User: The target is an ankyrin repeat domain-containing protein from Maribacter.

Target sequence: MKIKKIDVNGYADYEHSRSILISVISDCNSEFKGSENHVKLVKYIIGKGVDINVKTKDGYNALEIALSFHSMSNIALILITTGRVEINSTEKHGNNPIFTAIREYGLTWREEQKEVNQLRFEIIEELLNRGADLDKINNHGISARKWLERLSENDKLHSLIKEFDKK

Starting minibinder sequence: MIIQITVTVNGKTYTFTFEIPEPDERAAIRKALILAMLKIIKEMKEEGDDEEDIIEALDKLYNKLKSVQ

Here is the predicted structure of the unmutated complex.
């Protein structure tokens, strides 16, 4: 088997059009996802001024990918708080970030998930404060607001949405 | 594919070897560079290297990553 040797001390002659941020978030091994070192790398890449909103062929940007993994809830929040992420973009199923955030929040009902549940609640709050569209209908005819009805009647998210709707 | 990444910062040389089960050579090299960025952060922190030296190592790996795409 041949070993490919890459020496990075050379000069860089050109730049190819690809999303490095997407690669850093999606190509990370599962044991590194959301780790302290992963967060540091994501912040470094963001600091390079990359286009935070580049999409995969299936319409997923960095935010949608991070929202899809509970271990990367911290990275999702970092992306949102940059103020540069498109809050209402859609992926191939028609889901916008608030839909994905509410669906994934609903999967954190177990007691051992209490910390990630709180982080996902904060993500939803930040998306709402930044203009997330609760009423956008996905390709299956379901909005984030409609999906909310699947949560327990006593879920704290219902109160958050009611308070936000008063505004 | 077995990919070896070497980076030198402040007279220290770091070498990482990865087995990447990616058949496309460019995709495999890109994944190896990303893993090297994660590992260099970890190893330089453990050796007590300055934050600025860690950033310099990341800059070299990042510039190479851009050139491979």
């Amino acid at each position: 088997m041949k070993i490919k040797k890459i020496d990075v001390n050379g000069y860089a002659d050109y730049e190819h059009s690809r999303s490095i941020l997407i690669s850093v978030i999606s190509d990370c091994n599962s044991e590194f996802k959301g780790s302290e070192n992963h967060v540091k790398l994501v912040k470094y890449i963001i600091g390079k001024g990359v286009d935070i909103n580049v999409k995969t062929k299936d319409g997923y940007n960095a935010l949608e990918i991070a929202l899809s993994f509970h271990s990367m809830s911290n990275i999702a929040l970092i992306l949102i708080t940059t103020g540069r992420v498109e809050i209402n973009s859609t992926e191939k199923h028609g889901n916008n970030p608030i839909f994905t955030a509410i669906r994934e929040y609903g999967l954190t009902w177990r007691e051992e998930q209490k910390e990630v549940n709180q982080l996902r609640f904060e993500i939803i709050e930040e998306l709402l404060n930044r203009g997330a569209d609760l009423d956008k209908i996905n390709n299956h005819g379901i909005s984030a607001r409609k999906w909310l009805e699947r949560l327990s009647e006593n879920d704290k998210l219902h109160s958050l949405i009611k308070e936000f709707d008063k505004k | 594919m077995i990919i070896q990444i070497t980076v030198t910062v402040n007279g220290k040389t770091y070498t990482f070897t990865f087995e990447i089960p990616e058949p496309d050579e460019r995709a495999a090299i890109r994944k190896a560079l990303i893993l090297a960025m994660l590992k260099i952060i970890k190893e330089m922190k453990e050796e007590g290297d300055d934050e600025e030296d860690i950033i310099e190592a990341l800059d070299k790996l990042y510039n190479k990553l851009k050139s491979v795409q």

Model: All structures and binding outcomes here are computed predictions, and none comes from an experiment.

User: The first design is I5L, in the binder's first strand, where I5 rests against target I6. What happens?

Model: Predicted affinity decreases, so the starting design remains the incumbent. L5 still meets target I6, but binder K64 loses that residue and binder K45 loses its hydrogen bond to target N37, while binder I3 and E25 gain packing against target K4. Beta-branched isoleucine may suit the strand better.

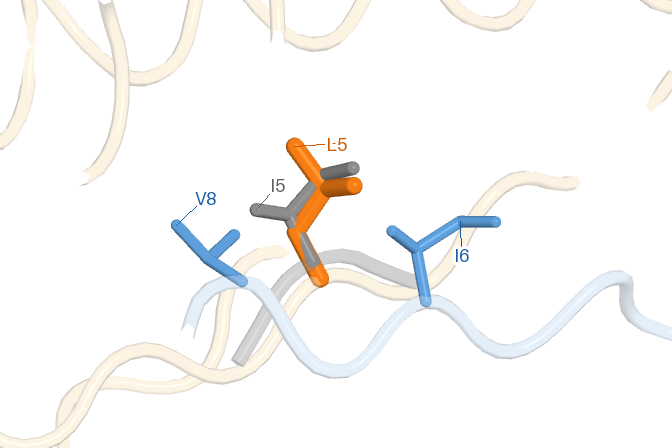
I5L beside target I6 and V8, with the old side chain gray, the new one orange and target residues blue. Here and below, any dashes link polar atoms that lie close in one sampled model; only those that persist from model to model count as bonds in the text.

User: Binder R30, in the first helix, hydrogen-bonds to target S23. How does R30A fare?

Model: Predicted affinity is about the same, and the edit is not kept. Alanine makes no steady target contact, suggesting that the hydrogen bond adds little.

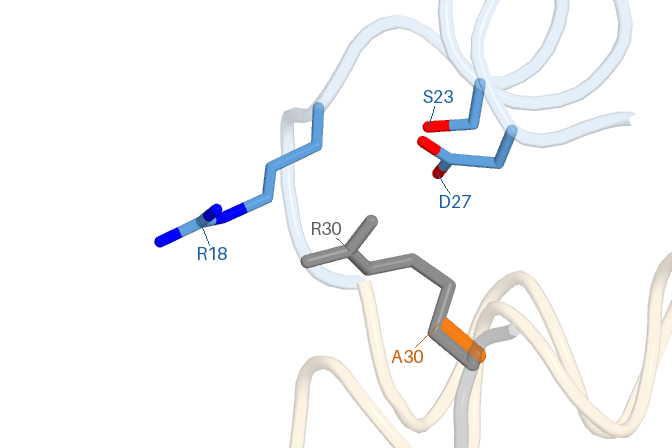
R30A with target R18, S23 and D27.

User: What about D49A, at a binder loop residue with no steady target contact?

Model: Predicted affinity is higher, and this design becomes the incumbent. A49 has no steady partner either, so the contacts do not explain the gain. Removing a negative charge might help the loop or the overall electrostatics.

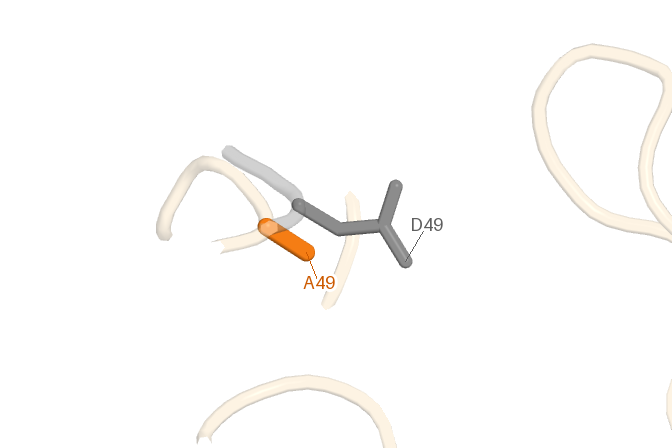
D49A, with no target residue near enough to draw.

User: In the second helix, binder D59 hydrogen-bonds to target Y44 through both backbone and side chain, and forms a salt bridge with target K48. What does D59Q do?

Model: Predicted affinity decreases sharply, and D59 stays. The variant cannot be placed reliably on the target, so its contacts are unknown. Glutamine is longer and neutral, so it cannot keep the salt bridge and may fit Y44 poorly.

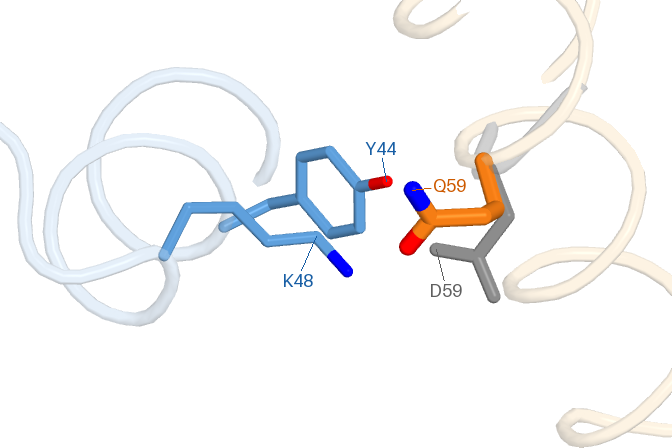
D59Q laid onto the earlier design's pose, with target Y44 and K48.

User: Binder K39, in the first helix, lies against target F32. What if K39E reverses its charge?

Model: Predicted affinity hardly moves, and the incumbent stands. E39 still lies against F32, though binder L35 loses touch with target N29. The ring probably meets the carbon stem that both side chains share.

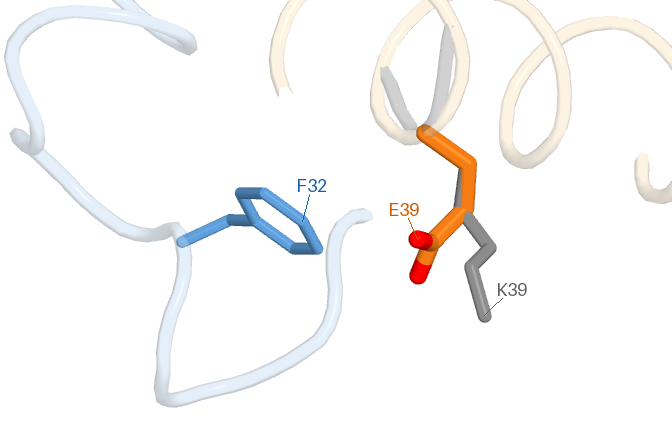
K39E near target F32, with the old binder laid onto the new pose.

User: The binder's terminal residue, Q69, contacts target H16. How does Q69M compare?

Model: Predicted affinity is essentially unchanged, so the edit is dropped. M69 reaches target I20 while binder L65 loses it, which may simply trade one hydrophobic contact for another.

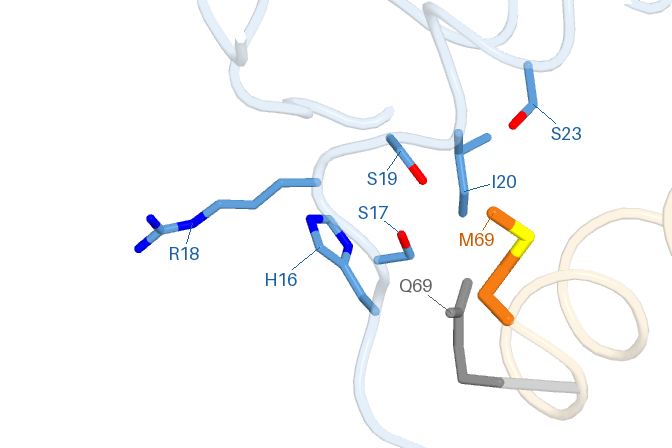
Q69M with target H16 through I20 and S23.

User: Binder L58, in the second helix, sits against target Y44 and hydrogen-bonds to it through the backbone. What follows from L58K?

Model: Predicted affinity is far lower, and L58 is retained. No trustworthy bound arrangement emerges. A plausible cause is that lysine puts a charge where hydrophobic packing supports the target's ring and perhaps the binder's own core.

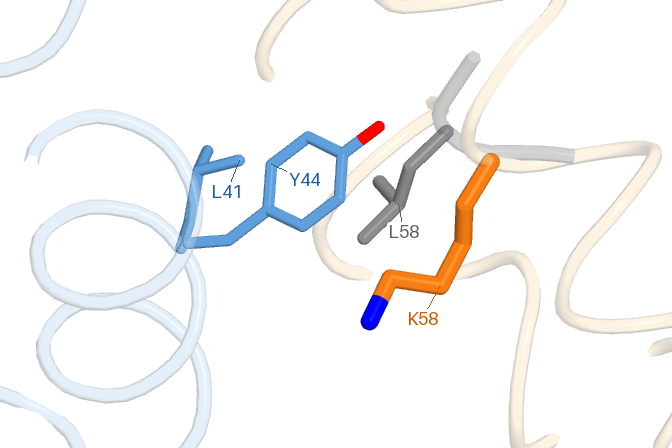
L58K with target L41 and Y44.

User: In the first strand, binder I2 touches target M1 and I3 and shares a backbone hydrogen bond with target K4. What about I2F?

Model: There is no clear change in predicted affinity, and I2 stays. F2 keeps the same contacts. Backbone pairing needs no particular side chain, and there seems to be room for a ring without any reward for it.

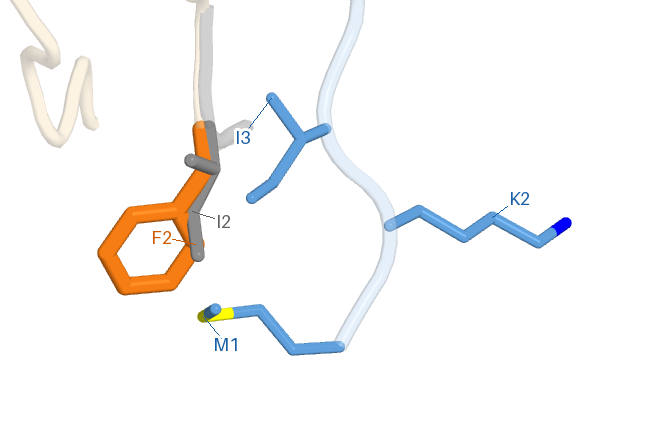
I2F with target M1, K2 and I3.

User: Binder K42, in the first helix, only grazes target N37. What does K42R bring?

Model: Predicted affinity stays level, so the edit is not adopted. R42 forms a salt bridge with target E31 and leans on target F32. These contacts may only repay the cost of shedding water and immobilizing a flexible side chain.

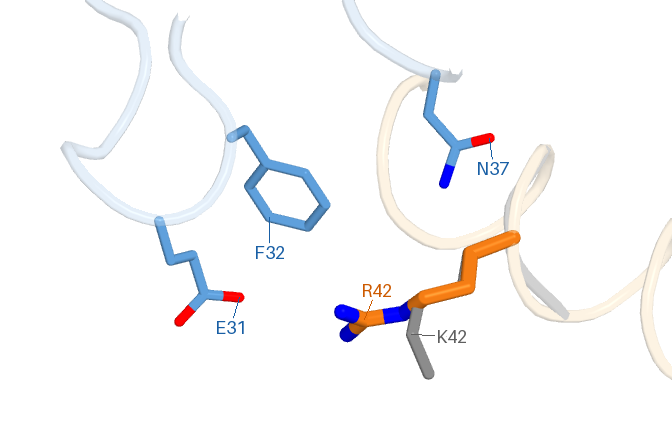
K42R with target E31, F32 and N37.

User: How does K39E+Q69F fare, given that binder K39 touches target F32 and binder Q69 touches target H16?

Model: Predicted affinity increases, and both edits join D49A in the incumbent. F69 settles against target R18, I20 and S23, while binder L65 loses I20. E39 keeps F32 but sits near the like charge of target E31. Since K39E alone is neutral, the ring is the likelier contributor, perhaps covering this patch more fully than methionine, although the edits could act together.

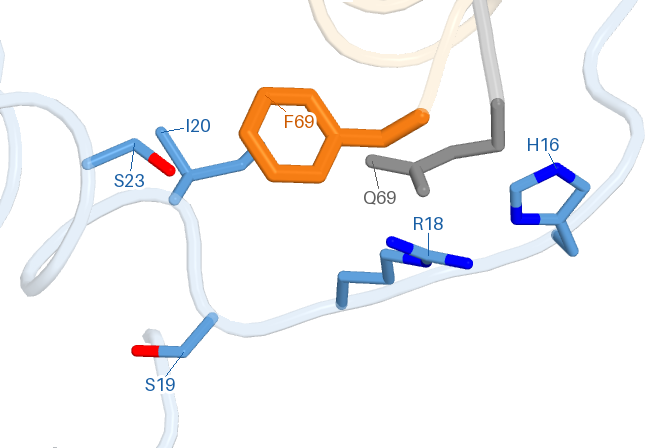
Q69F with target H16, R18, S19, I20 and S23.

User: Next is I2V+Y62T. Binder I2 meets target M1, I3 and K4, while binder Y62, in the second helix, nestles among target I20, Y44, I45 and K48. What is the result?

Model: Predicted affinity decreases greatly, and neither edit is kept. V2 preserves the strand's contacts, but T62 only brushes I20, Y44 and I45. Binder M37 also loses target Y44, though binder L65 and K66 pick up target I20 and S17, respectively. Losing the large ring is the likelier cause, but this pair does not isolate it.

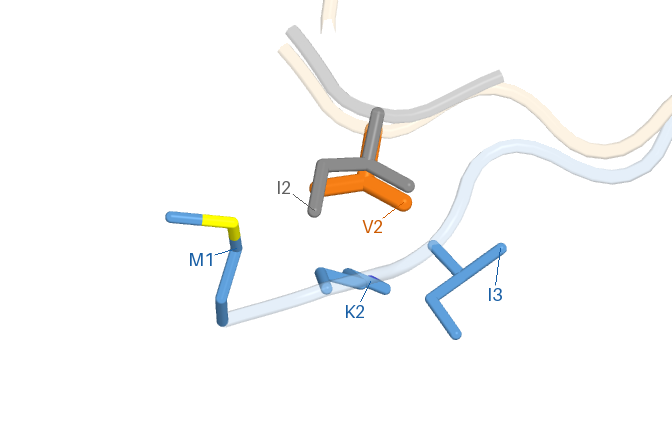
I2V with target M1, K2 and I3.

User: Binder K60, in the second helix, makes glancing contact with target V8 and N9. What happens with K60Y?

Model: This design has higher predicted affinity and becomes the incumbent. Y60 has no steady target contact. The binder shifts, and its I2 loses target M1 and I3 along with the backbone bond to K4. The contacts do not account for the gain; tyrosine may act indirectly, through the binder's fold or placement.

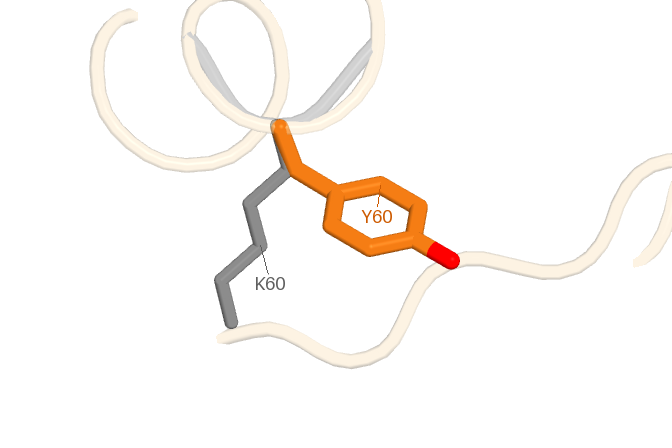
K60Y with the old binder laid onto the new pose and no target residue near enough to draw.

User: What about L58I, where the binder's leucine has both side-chain contact and a backbone hydrogen bond with target Y44?

Model: Predicted affinity is much lower, so leucine stays. I58 still touches Y44, but the pose shifts and the hydrogen bond disappears. Binder M37 and I55 lose Y44 too, and binder D59 trades its backbone bond to it for packing. Branching next to the backbone probably disturbs the helix here. Together with L58K, this suggests that both shape and hydrophobicity matter.

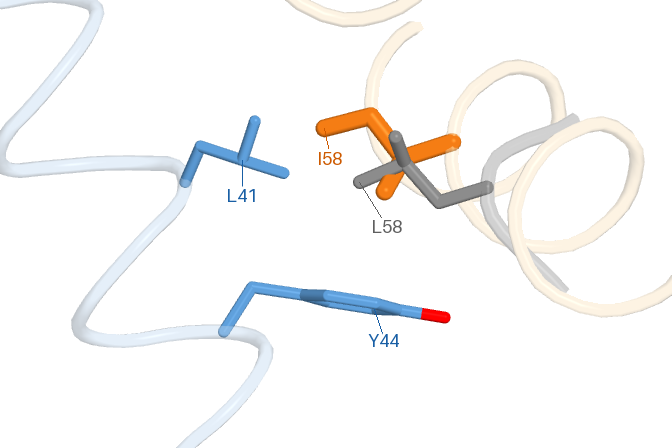
L58I with target L41 and Y44.

User: Binder F69 now covers target R18, S19, I20 and S23. What does the reversal F69Q show?

Model: Predicted affinity decreases, and F69 is retained. In a shifted pose, Q69 merely skims target Y14, S17 and R18, while binder L65 regains target I20. This single edit isolates position 69 and supports the idea that the ring's broad packing is useful.

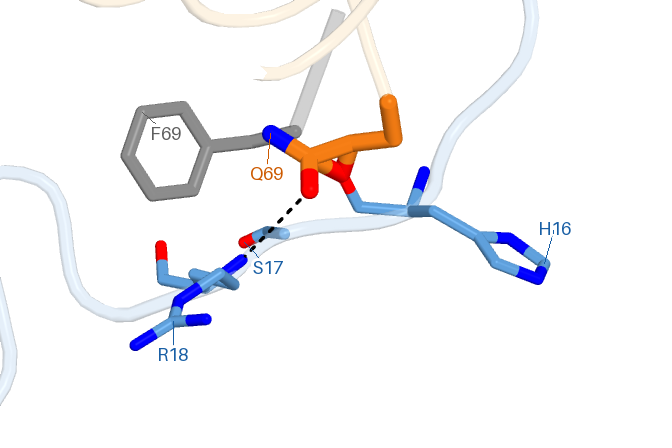
F69Q near target H16, S17 and R18, with the old binder laid onto the new pose.

User: In this incumbent, binder R30 lies near the like charge of target R18. How does R30A do in that setting?

Model: Again predicted affinity is about the same, and R30 stays. A30 has no lasting target contact. Any repulsion it removes is presumably weak, perhaps screened by water.

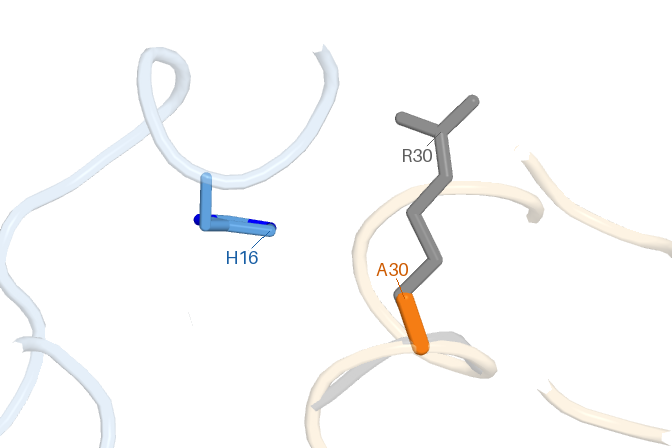
R30A near target H16, with the old binder laid onto the new pose.

User: Binder T6, in the first strand, has no steady target contact in the incumbent. What does T6V do?

Model: It leaves predicted affinity much as it is and is not carried forward. V6 also lacks a steady partner, and its similar branched shape probably serves the strand equally well.

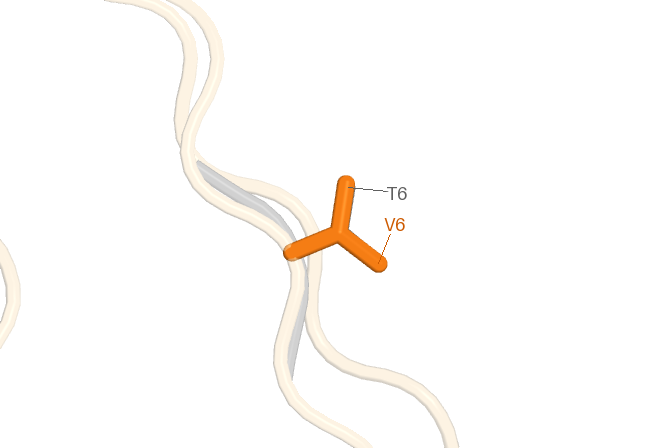
T6V with the old binder laid onto the new pose and no target residue within drawing range.

User: And Q4N, in the same strand, where binder Q4 lightly brushes target M1?

Model: Predicted affinity holds steady, and so does the incumbent. The shorter N4 makes no persistent contact. Binder positions 4 and 6 pair with the target's backbone in the starting design, but that pairing is absent from the incumbent, which may explain their tolerance.

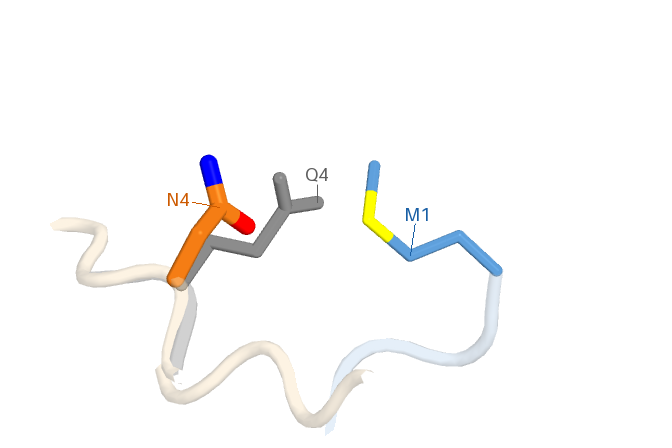
Q4N near target M1, with the old binder laid onto the new pose.

User: What happens with Y62N, replacing the binder ring that sits among target I20, Y44, I45 and K48?

Model: Predicted affinity decreases steeply, and Y62 stays. The binder adopts a different pose, in which N62 touches target I20 and hydrogen-bonds to target S23 and the backbone of R18. These polar contacts apparently cannot replace aromatic packing, a reading that also fits the design containing Y62T.

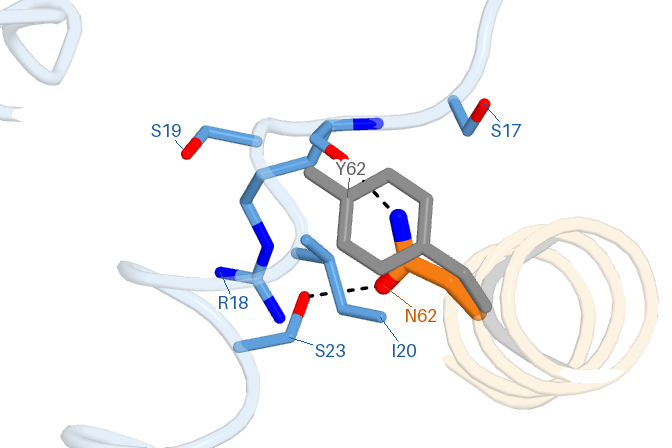
Y62N near target S17 through I20 and S23, with the old binder laid onto the new pose.

User: Which design is best overall?

Model: It is D49A+K39E+Q69F+K60Y, with far higher predicted affinity than the start and a confidently modelled interface.

Final sequence: MIIQITVTVNGKTYTFTFEIPEPDERAAIRKALILAMLEIIKEMKEEGADEEDIIEALDYLYNKLKSVF

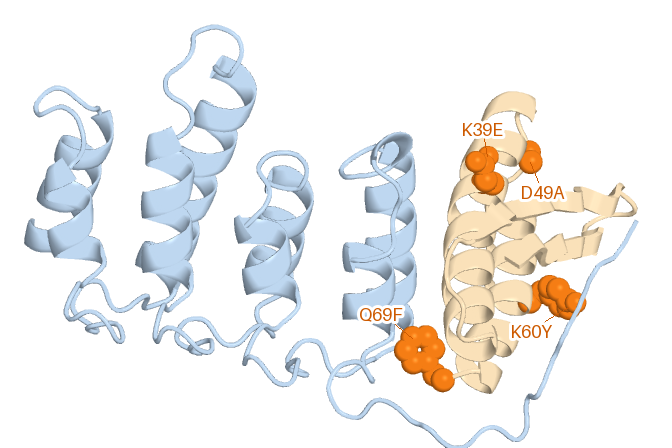
The final complex, with the target pale blue, the binder pale orange and side chains that differ from the start as orange spheres.

User: What does this target want from a binder?

Model: The predictions favor a close fit around target Y44 from the binder's second helix: leucine at 58, aspartate at 59 to hydrogen-bond with Y44 and pair with target K48, and a large aromatic at 62 reaching target I20 and I45. They also favor phenylalanine at binder 69, over target R18 through I20 and S23.

In the model, hydrophobic binder residues I34, M37, L38 and I41 cover a surface including target V24, F32 and L41, while binder I55 meets target Y44 and binder E51 pairs with target K40. No edit tests these positions. Binder A49 and Y60 are favored without steady target contacts, for uncertain reasons.

The edits tried at binder 30, 39 and 42 make little predicted difference alone, even when they add a salt bridge, as do those at 2, 4 and 6. The predictions argue against leucine at binder 5 and, more strongly, against lysine or isoleucine at 58, glutamine at 59 and a small polar side chain at 62.